Researcher: The target is the ribosomal protein S18 acetylase RimI from Bacillaceae, possibly a single domain of it.

Target sequence: MNKEENKQILSLDIQPLHEAVEDEARNLILAGFLERFGFIDHSLNPDLKDMMGAYNKEGNGFFVALAEGELVATGAVTKEGHRVGRIERMSVKGTYRRKGIGQRMLAKLEEAARSSKYERLVLETNNSWESAIQLYTSNGYHLVSDDGQRYHFEKTLEV

Starting minibinder: VVGGVRLSIRRREALEELKRRFRRARESPEARAEFIAYMKENSSPEFLKMLLEAIDRGASFEEFVEALVRFYRERGFYLADLMQ

Predicted starting complex, target first:
């Protein structure tokens, strides 16, 4: 293991979404929309109305991170195509940002992707969202296209 | 592809659900009323107005999506970001 520096390690429990935390996970994602845009359009995000149902499909996994019982992050991997998964719904609670939580969630999603036999992960993010871009590039994702608005990233998974 | 931009499967499925509601709203006054109630709870008054105008003039779903993309772009937003 290449341990570059000692970091303060927050105790996290990253687990699959379940009914008891579904509302809290939904509210974290919605709070992110309010913070970013100042409004929410629920009609464009129907998966959030029934996340247990939306992510209960073969090859999909939705995870939540709990710090001392408090939900502080979300992330999902979904089937994109033959042996290809997509990273979606990444969110970190504002007061918990810059503590490595996004990276730990991403590592969990990659583990789940390997378990689903994905060989490649894809994702996209706004081309000006610096912290998201840095998260992915720091974890081995490379840019495969820029459509003028959003970056599209990809990572080949080693089995 | 929507507005010249490829969408993930999840985002396409979200638009397919909206397409089903849009299509159904044109079938009867009762279905239109259901759609209005849904959109009032789930979107802005300005978006609902634009959407109802599209329904009333017989716009295709493709024309509706182009208007949706333009509606948000004029307000400084990319549709895919609102579905992140």
């Amino acid at each position: 293991m290449n341990k570059e520096e000692n970091k303060q390690i927050l105790s996290l429990d990253i687990q699959p979404l379940h009914e008891a935390v579904e509302d809290e996970a939904r509210n974290l994602i919605l709070a992110g929309f309010l913070e970013r845009f100042g409004f929410i359009d629920h009609s464009l995000n129907p998966d959030l109305k029934d996340m247990m149902g939306a992510y209960n499909k073969e090859g999909n996994g939705f995870f939540v991170a709990l710090a001392e019982g408090e939900l502080v992050a979300t992330g999902a991997v979904t089937k994109e195509g033959h042996r290809v998964g997509r990273i979606e719904r990444m969110s970190v609670k504002g007061t918990y940002r810059r503590k490595g939580i996004g990276q730990r969630m991403l590592a969990k999603l990659e583990e789940a992707a390997r378990s689903s036999k994905y060989e490649r992960l894809v994702l996209e993010t706004n081309n000006s969202w610096e912290s998201a871009i840095q998260l992915y590039t720091s974890n081995g994702y490379h840019l495969v296209s820029d459509d003028g608005q959003r970056y599209h990233f990809e990572k080949t998974l080693e089995v | 592809v929507v507005g010249g931009v490829r969408l993930s499967i999840r985002r396409r499925e979200a638009l397919e659900e909206l397409k089903r509601r849009f299509r159904r709203a044109r079938e009867s006054p009762e279905a239109r009323a259901e759609f209005i109630a849904y959109m009032k709870e789930n979107s802005s008054p300005e978006f609902l107005k634009m959407l109802l105008e599209a329904i009333d003039r017989g716009a295709s779903f493709e024309e509706f999506v182009e208007a949706l993309v333009r509606f948000y772009r004029e307000r400084g937003f990319y549709l895919a970001d609102l579905m992140q």

Modeller: Every structure and outcome here is a computed prediction, and none comes from an experiment.

Researcher: What happens with the binder edits E17→K, F47→W and L82→F?

Modeller: The variant is far less likely to bind, by the model. K17 reaches target P46, W47 settles against target L44, and F82 keeps the leucine's contacts with target F37 and F39. Nearby, however, binder F77 loses target F39 and binder L79 loses target L44. The larger rings may crowd this hydrophobic patch, though no single edit can be blamed. The starting design stays the current lead.

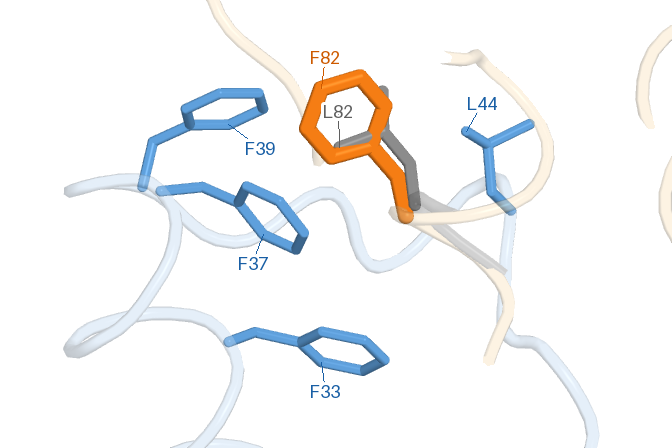
L82→F beside target F33, F37, F39 and L44, with the old side chain gray, the new one orange and target residues blue. Here and below, any dashes link polar atoms that lie close in one sampled model; only those that persist from model to model count as bonds in the text.

Researcher: And S8→D, L15→I and E17→Q?

Modeller: A large predicted loss, with no reliable placement on the target. Binder S8 rests against target R86, while L15 and E17 contribute little direct contact. An aspartate might suit that arginine, but target E80 and E88 are nearby and could repel it. The other edits may also contribute.

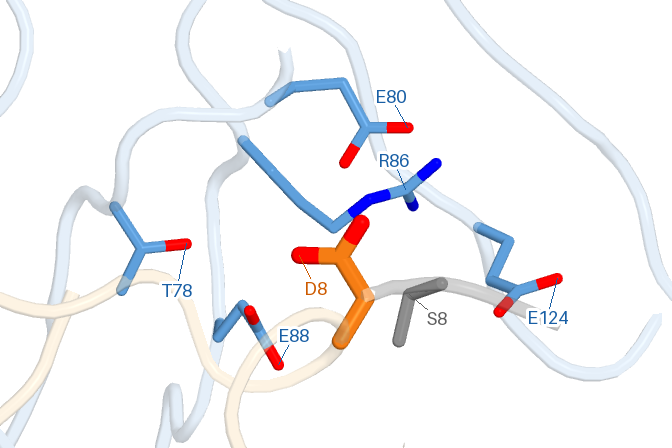
S8→D laid onto the earlier design's pose, near target E80, R86, E88 and E124.

Researcher: What about Y78→N, A80→L and L82→Q?

Modeller: By the model, binding becomes much less likely, although the contacts largely survive. N78 hydrogen-bonds to target Q149 where the tyrosine lay against it, L80 still meets target R150, and Q82 remains beside target F37 and F39. A polar amide may be a poor partner for those rings, but this variant cannot separate the edits.

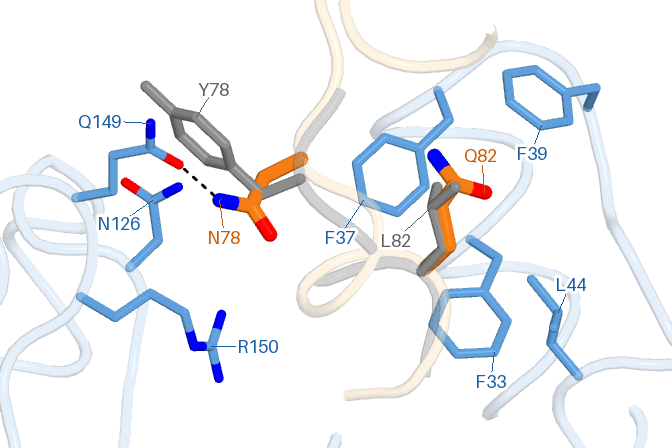
L82→Q and Y78→N with target F37, F39, Q149 and R150.

Researcher: What does R10→N do alone?

Modeller: It brings a large predicted loss, and the model cannot settle on a bound arrangement. From the binder's first helix, R10 forms a salt bridge with target E88 and lies against target R89 despite their like charges. Asparagine is short and neutral, so it probably lacks both the reach and the charge this site favors.

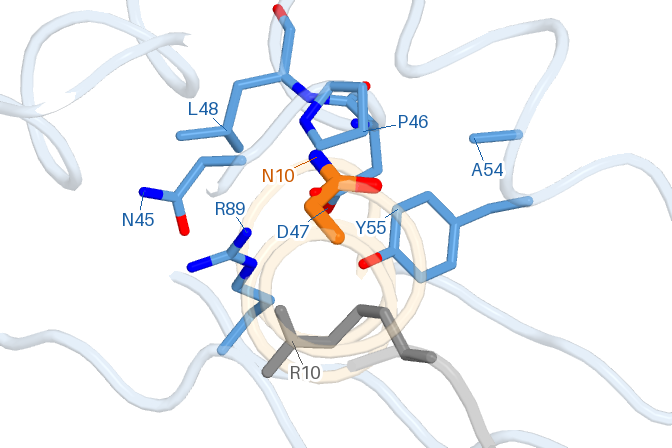
R10→N laid onto the earlier design's pose, near target D47, Y55 and R89.

Researcher: How do V5→I, R73→E and Y78→D fare?

Modeller: This variant is far less likely to bind, by the model, and has no dependable pose. Binder V5 only grazes target D147 and R73 grazes target Q149, while Y78 rests on Q149. Losing the ring and making this edge more negative could both hurt, but such light contacts explain little.

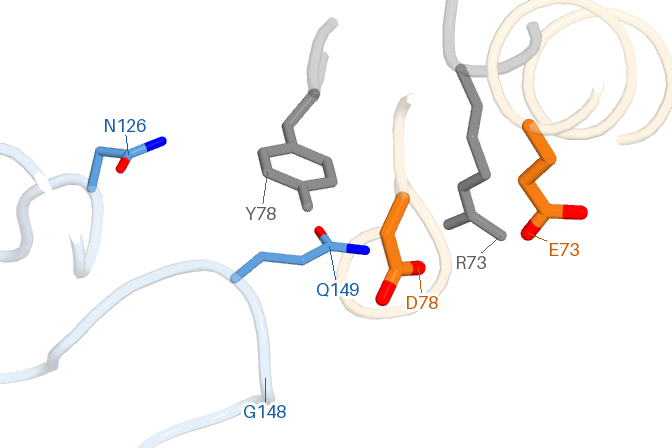
Y78→D and R73→E laid onto the earlier design's pose, near target N126, G148 and Q149.

Researcher: Next, I9→K, L82→E and Q84→E?

Modeller: The predicted loss is large, and the binder's position becomes uncertain. Each edit puts a charge at a contact. I9 lies against target E80 and L82 against target F37 and F39, while the terminal Q84 touches target W129 and hydrogen-bonds to target R89, E124 and R150. Burying a glutamate against aromatic rings is a plausible cost, though it is not isolated here.

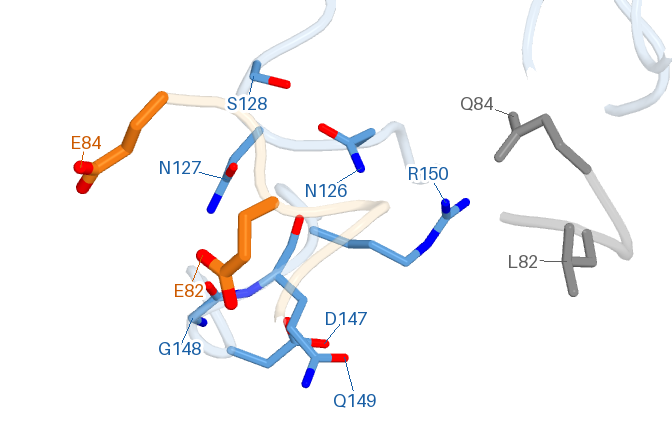
Q84→E and L82→E laid onto the earlier design's pose, near target N126, D147, Q149 and R150.

Researcher: What does R11→Q do alone?

Modeller: It gives a predicted gain and becomes the current lead. Binder R11 forms a salt bridge with target E124, but also sits close to the positive target residues R86 and R150. Q11 makes no lasting contact, so the benefit probably comes from relieving repulsion. Binder R6 takes over the bridge to E124 and R10 adds one to target D47, although Q84 slips off target W129.

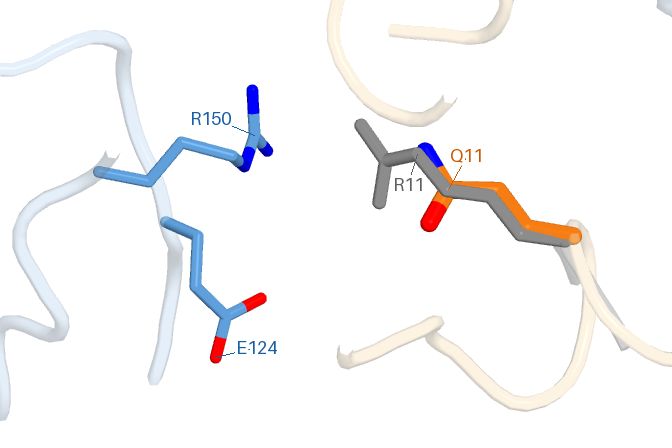
R11→Q with target E124 and R150.

Researcher: On that lead, what about S8→R, Y78→N and D81→S?

Modeller: Binding is much less likely, by the model, and no convincing complex forms. Binder D81, in the last helix, lies against target F37 and W129, hydrogen-bonds to target N126 and pairs with target R150. Serine cannot keep that salt bridge. R8 also brings a positive charge toward target R86, and N78 removes the ring beside target Q149, so there are several possible causes.

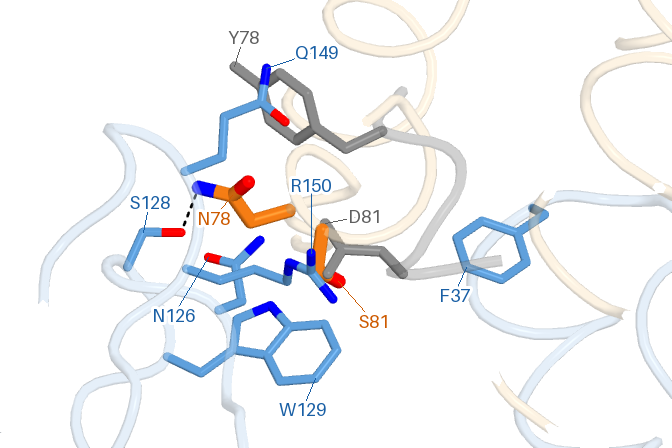
D81→S and Y78→N with target F37, N126, W129, Q149 and R150.

Researcher: And Y72→E, R73→I and F77→I?

Modeller: A large predicted loss, with no trustworthy placement. Binder Y72 rests on target F39 and hydrogen-bonds to target D41, while F77 covers target F37 and F39. The edits remove both rings and put a negative charge near D41. I suspect these changes more than the peripheral R73→I, but they come together.

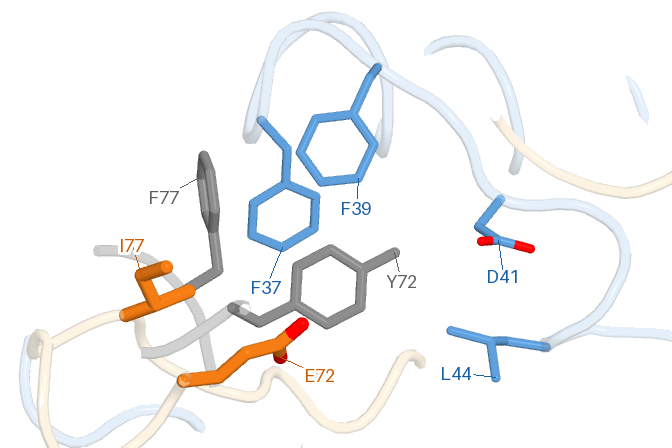
Y72→E and F77→I laid onto the earlier design's pose, near target F37, F39, D41 and L44.

Researcher: How does the variant with A14→Y, L15→W and F47→V do?

Modeller: It is less likely to bind, by the model. Y14 keeps the alanine's contact with target P46 and adds a hydrogen bond to the backbone of target S43, and W15 reaches target L44. But V47 loses the phenylalanine's packing on target D41 and L44, and the binder's own S43 loses its hydrogen bond to D41. The added bulk may shift the fit along this stretch.

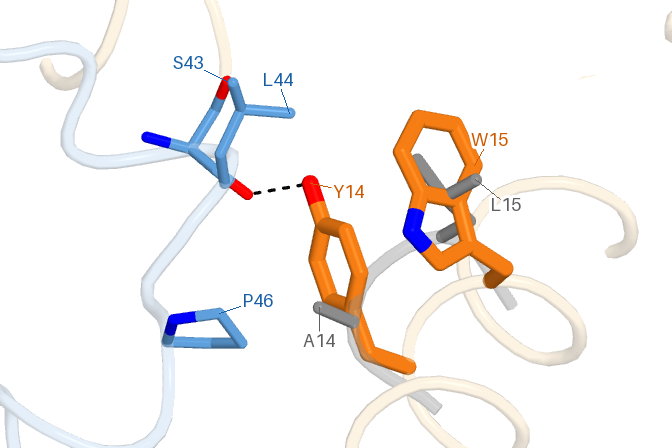
A14→Y and L15→W with target S43, L44 and P46.

Researcher: What about L82→Q by itself?

Modeller: That edit is enough for a large predicted loss. Like leucine, Q82 touches target F37 and F39 and keeps a backbone hydrogen bond to target N45. Elsewhere, binder E17 leaves target P46 and binder S43 loses target D41. The likely problem is a polar group in a greasy site, which could also explain the earlier variant containing this edit.

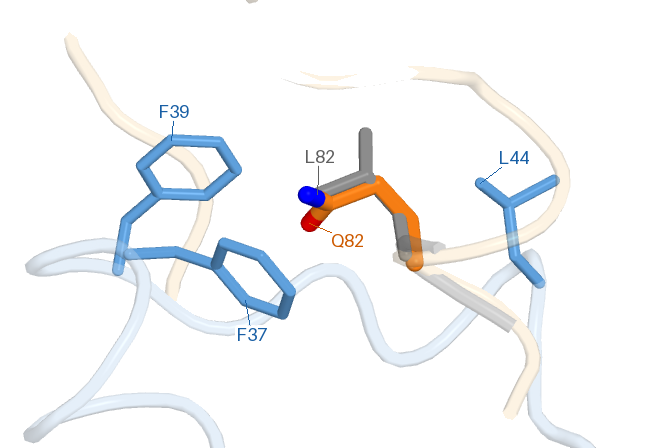
L82→Q with target F37, F39 and L44.

Researcher: And R73→L by itself?

Modeller: The prediction is essentially unchanged. Binder R73 only brushes target Q149 and L73 has no persistent contact, while binder Y38 picks up target S43. The arginine's charge seems to matter little here. The current lead keeps R73.

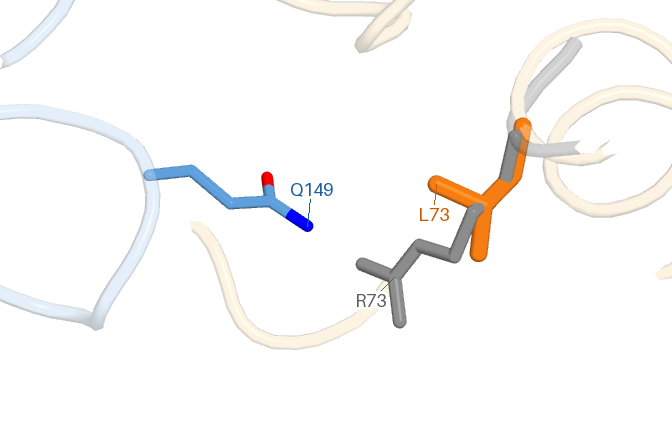
R73→L with target Q149.

Researcher: What happens with R10→L?

Modeller: The model makes it far less likely to bind and finds no reliable pose. In the current lead, binder R10 bridges to both target D47 and E88. Leucine offers bulk but cannot pair with either acid. Together with the asparagine result, this suggests the site wants a long, positive side chain.

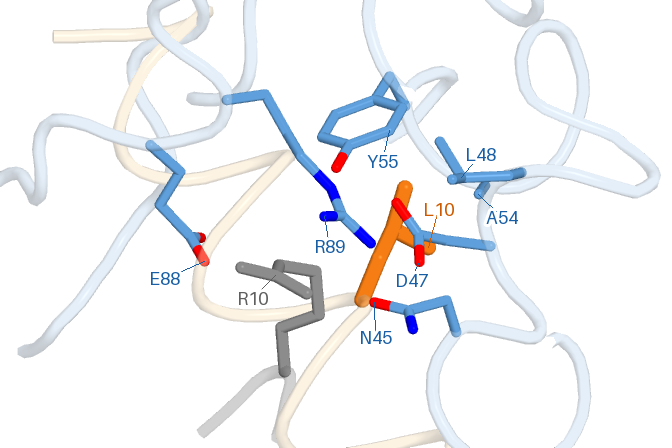
R10→L laid onto the earlier design's pose, near target D47, Y55, E88 and R89.

Researcher: How about F47→M, Y78→H and A80→L?

Modeller: A predicted gain, so all these edits enter the current lead. M47 keeps the contact with target L44 but leaves target D41. H78 lies against target R150 where the tyrosine met Q149, and L80 offers R150 more surface than alanine. Binder L82 also reaches L44, and Q84 regains target W129. Better packing may outweigh the lost salt bridges from binder R6 to target E124 and from R10 to target D47, though no edit can take the credit alone.

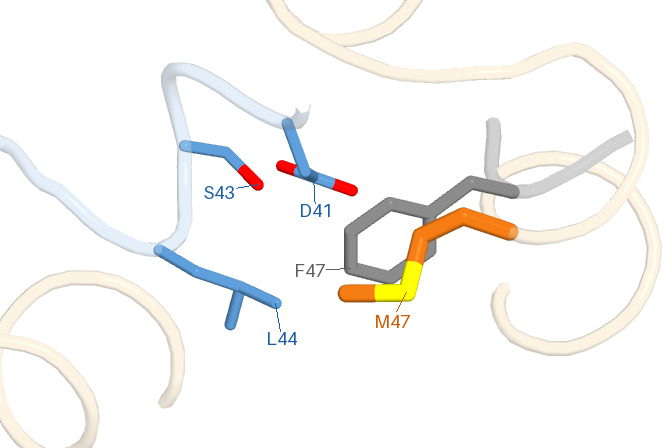
F47→M with target D41, S43 and L44.

Researcher: From there, what do R6→K, R10→V and E17→S do?

Modeller: They leave the design less likely to bind, by the model. V10 touches target D47, Y55 and E88 but loses the arginine's salt bridge to E88. K6 makes only glancing contacts, S17 gives up a faint one with target P46, and binder I9 leaves target E80. The missing charge at position 10 is again a likely cost, although this variant keeps a bound pose.

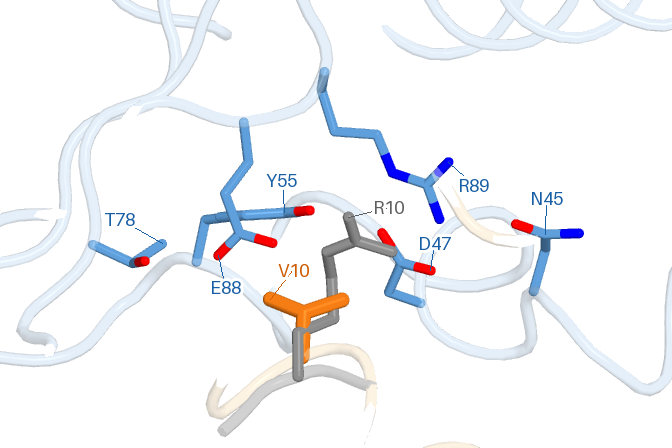
R10→V with target D47, Y55, E88 and R89.

Researcher: What about A33→E, M50→A and A59→L?

Modeller: This variant is more likely to bind, by the model, and becomes the current lead. None of these positions holds a contact with the target before or after, so direct contacts cannot explain it. The edits may adjust the binder's own fold. Binder R10 recovers its bridge to target D47, Y72 hydrogen-bonds to target D41 and E17 meets target P46, while M39 leaves target S43 and R73 leaves target Q149.

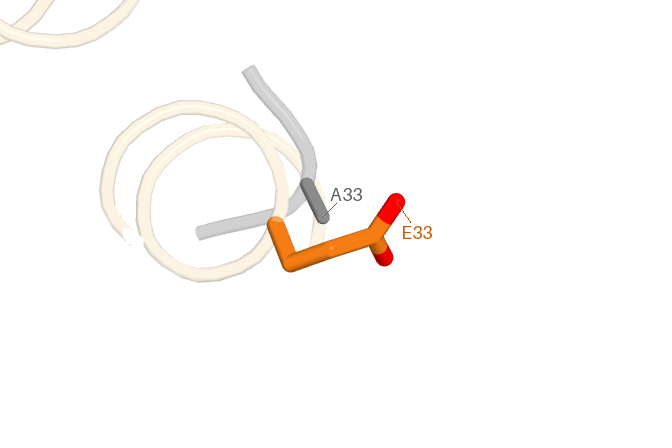
A33→E, with no target residue close enough to be drawn.

Researcher: And R10→T, A14→G and L80→M?

Modeller: The predicted loss is large, with no well-defined complex, so the lead is unchanged. Threonine cannot make binder R10's bridges to target D47 and E88. Glycine removes the methyl group resting on target P46 and may loosen the first helix, while M80 alters the side chain facing target R150. The earlier single edits make R10→T the main suspect.

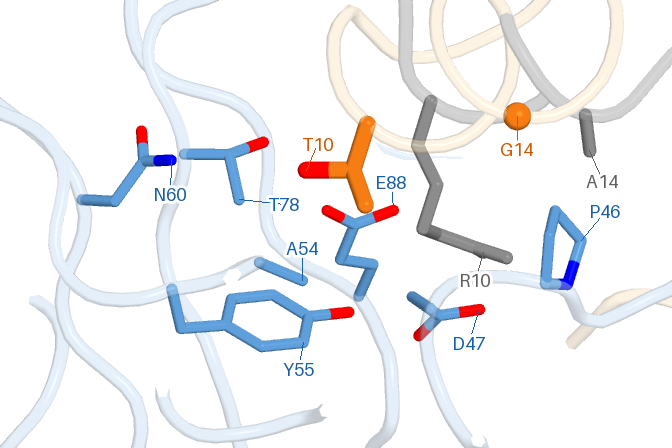
R10→T and A14→G laid onto the earlier design's pose, near target P46, D47, Y55 and E88.

Researcher: Which design is best overall?

Modeller: The one carrying R11→Q, A33→E, F47→M, M50→A, A59→L, Y78→H and A80→L. By the model, it is far more likely to bind than the start, and its interface is confidently predicted.

Final sequence: VVGGVRLSIRQREALEELKRRFRRARESPEAREEFIAYMKENSSPEMLKALLEAIDRGLSFEEFVEALVRFYRERGFHLLDLMQ

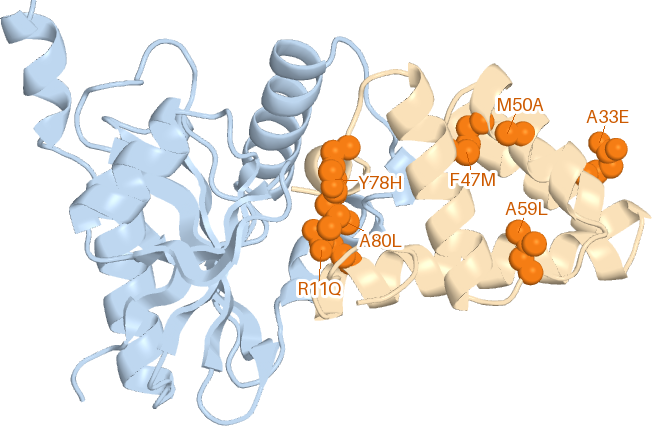
The final complex, with the target pale blue, the binder pale orange and side chains that differ from the start as orange spheres.

Researcher: What does this target want from a binder?

Modeller: The predictions favor an arginine at binder position 10, reaching target D47 and E88, and a neutral residue at 11, near target R86 and R150. They also favor leucine at 82 against target F37 and F39. Single edits support these preferences.

The rest comes from contacts and combined edits, so it is less certain. Binder Y72 and F77 add aromatic cover to the same patch, while L79 and M83 supply hydrophobic packing on target L44. Around target R150, the favored arrangement has H78 and L80 for packing, D81 for a salt bridge and Q84 for hydrogen bonding. Binder N42 pairs its backbone with target H42 and S43, and binder S43 and Y72 hydrogen-bond to target D41.

The predictions argue against neutralizing position 10, putting polar or charged groups against the target's phenylalanines and, more tentatively, crowding target L44 with larger rings. Extra contacts alone are a poor guide here, because what seems to count is whether each side chain's charge and polarity suit its neighbors.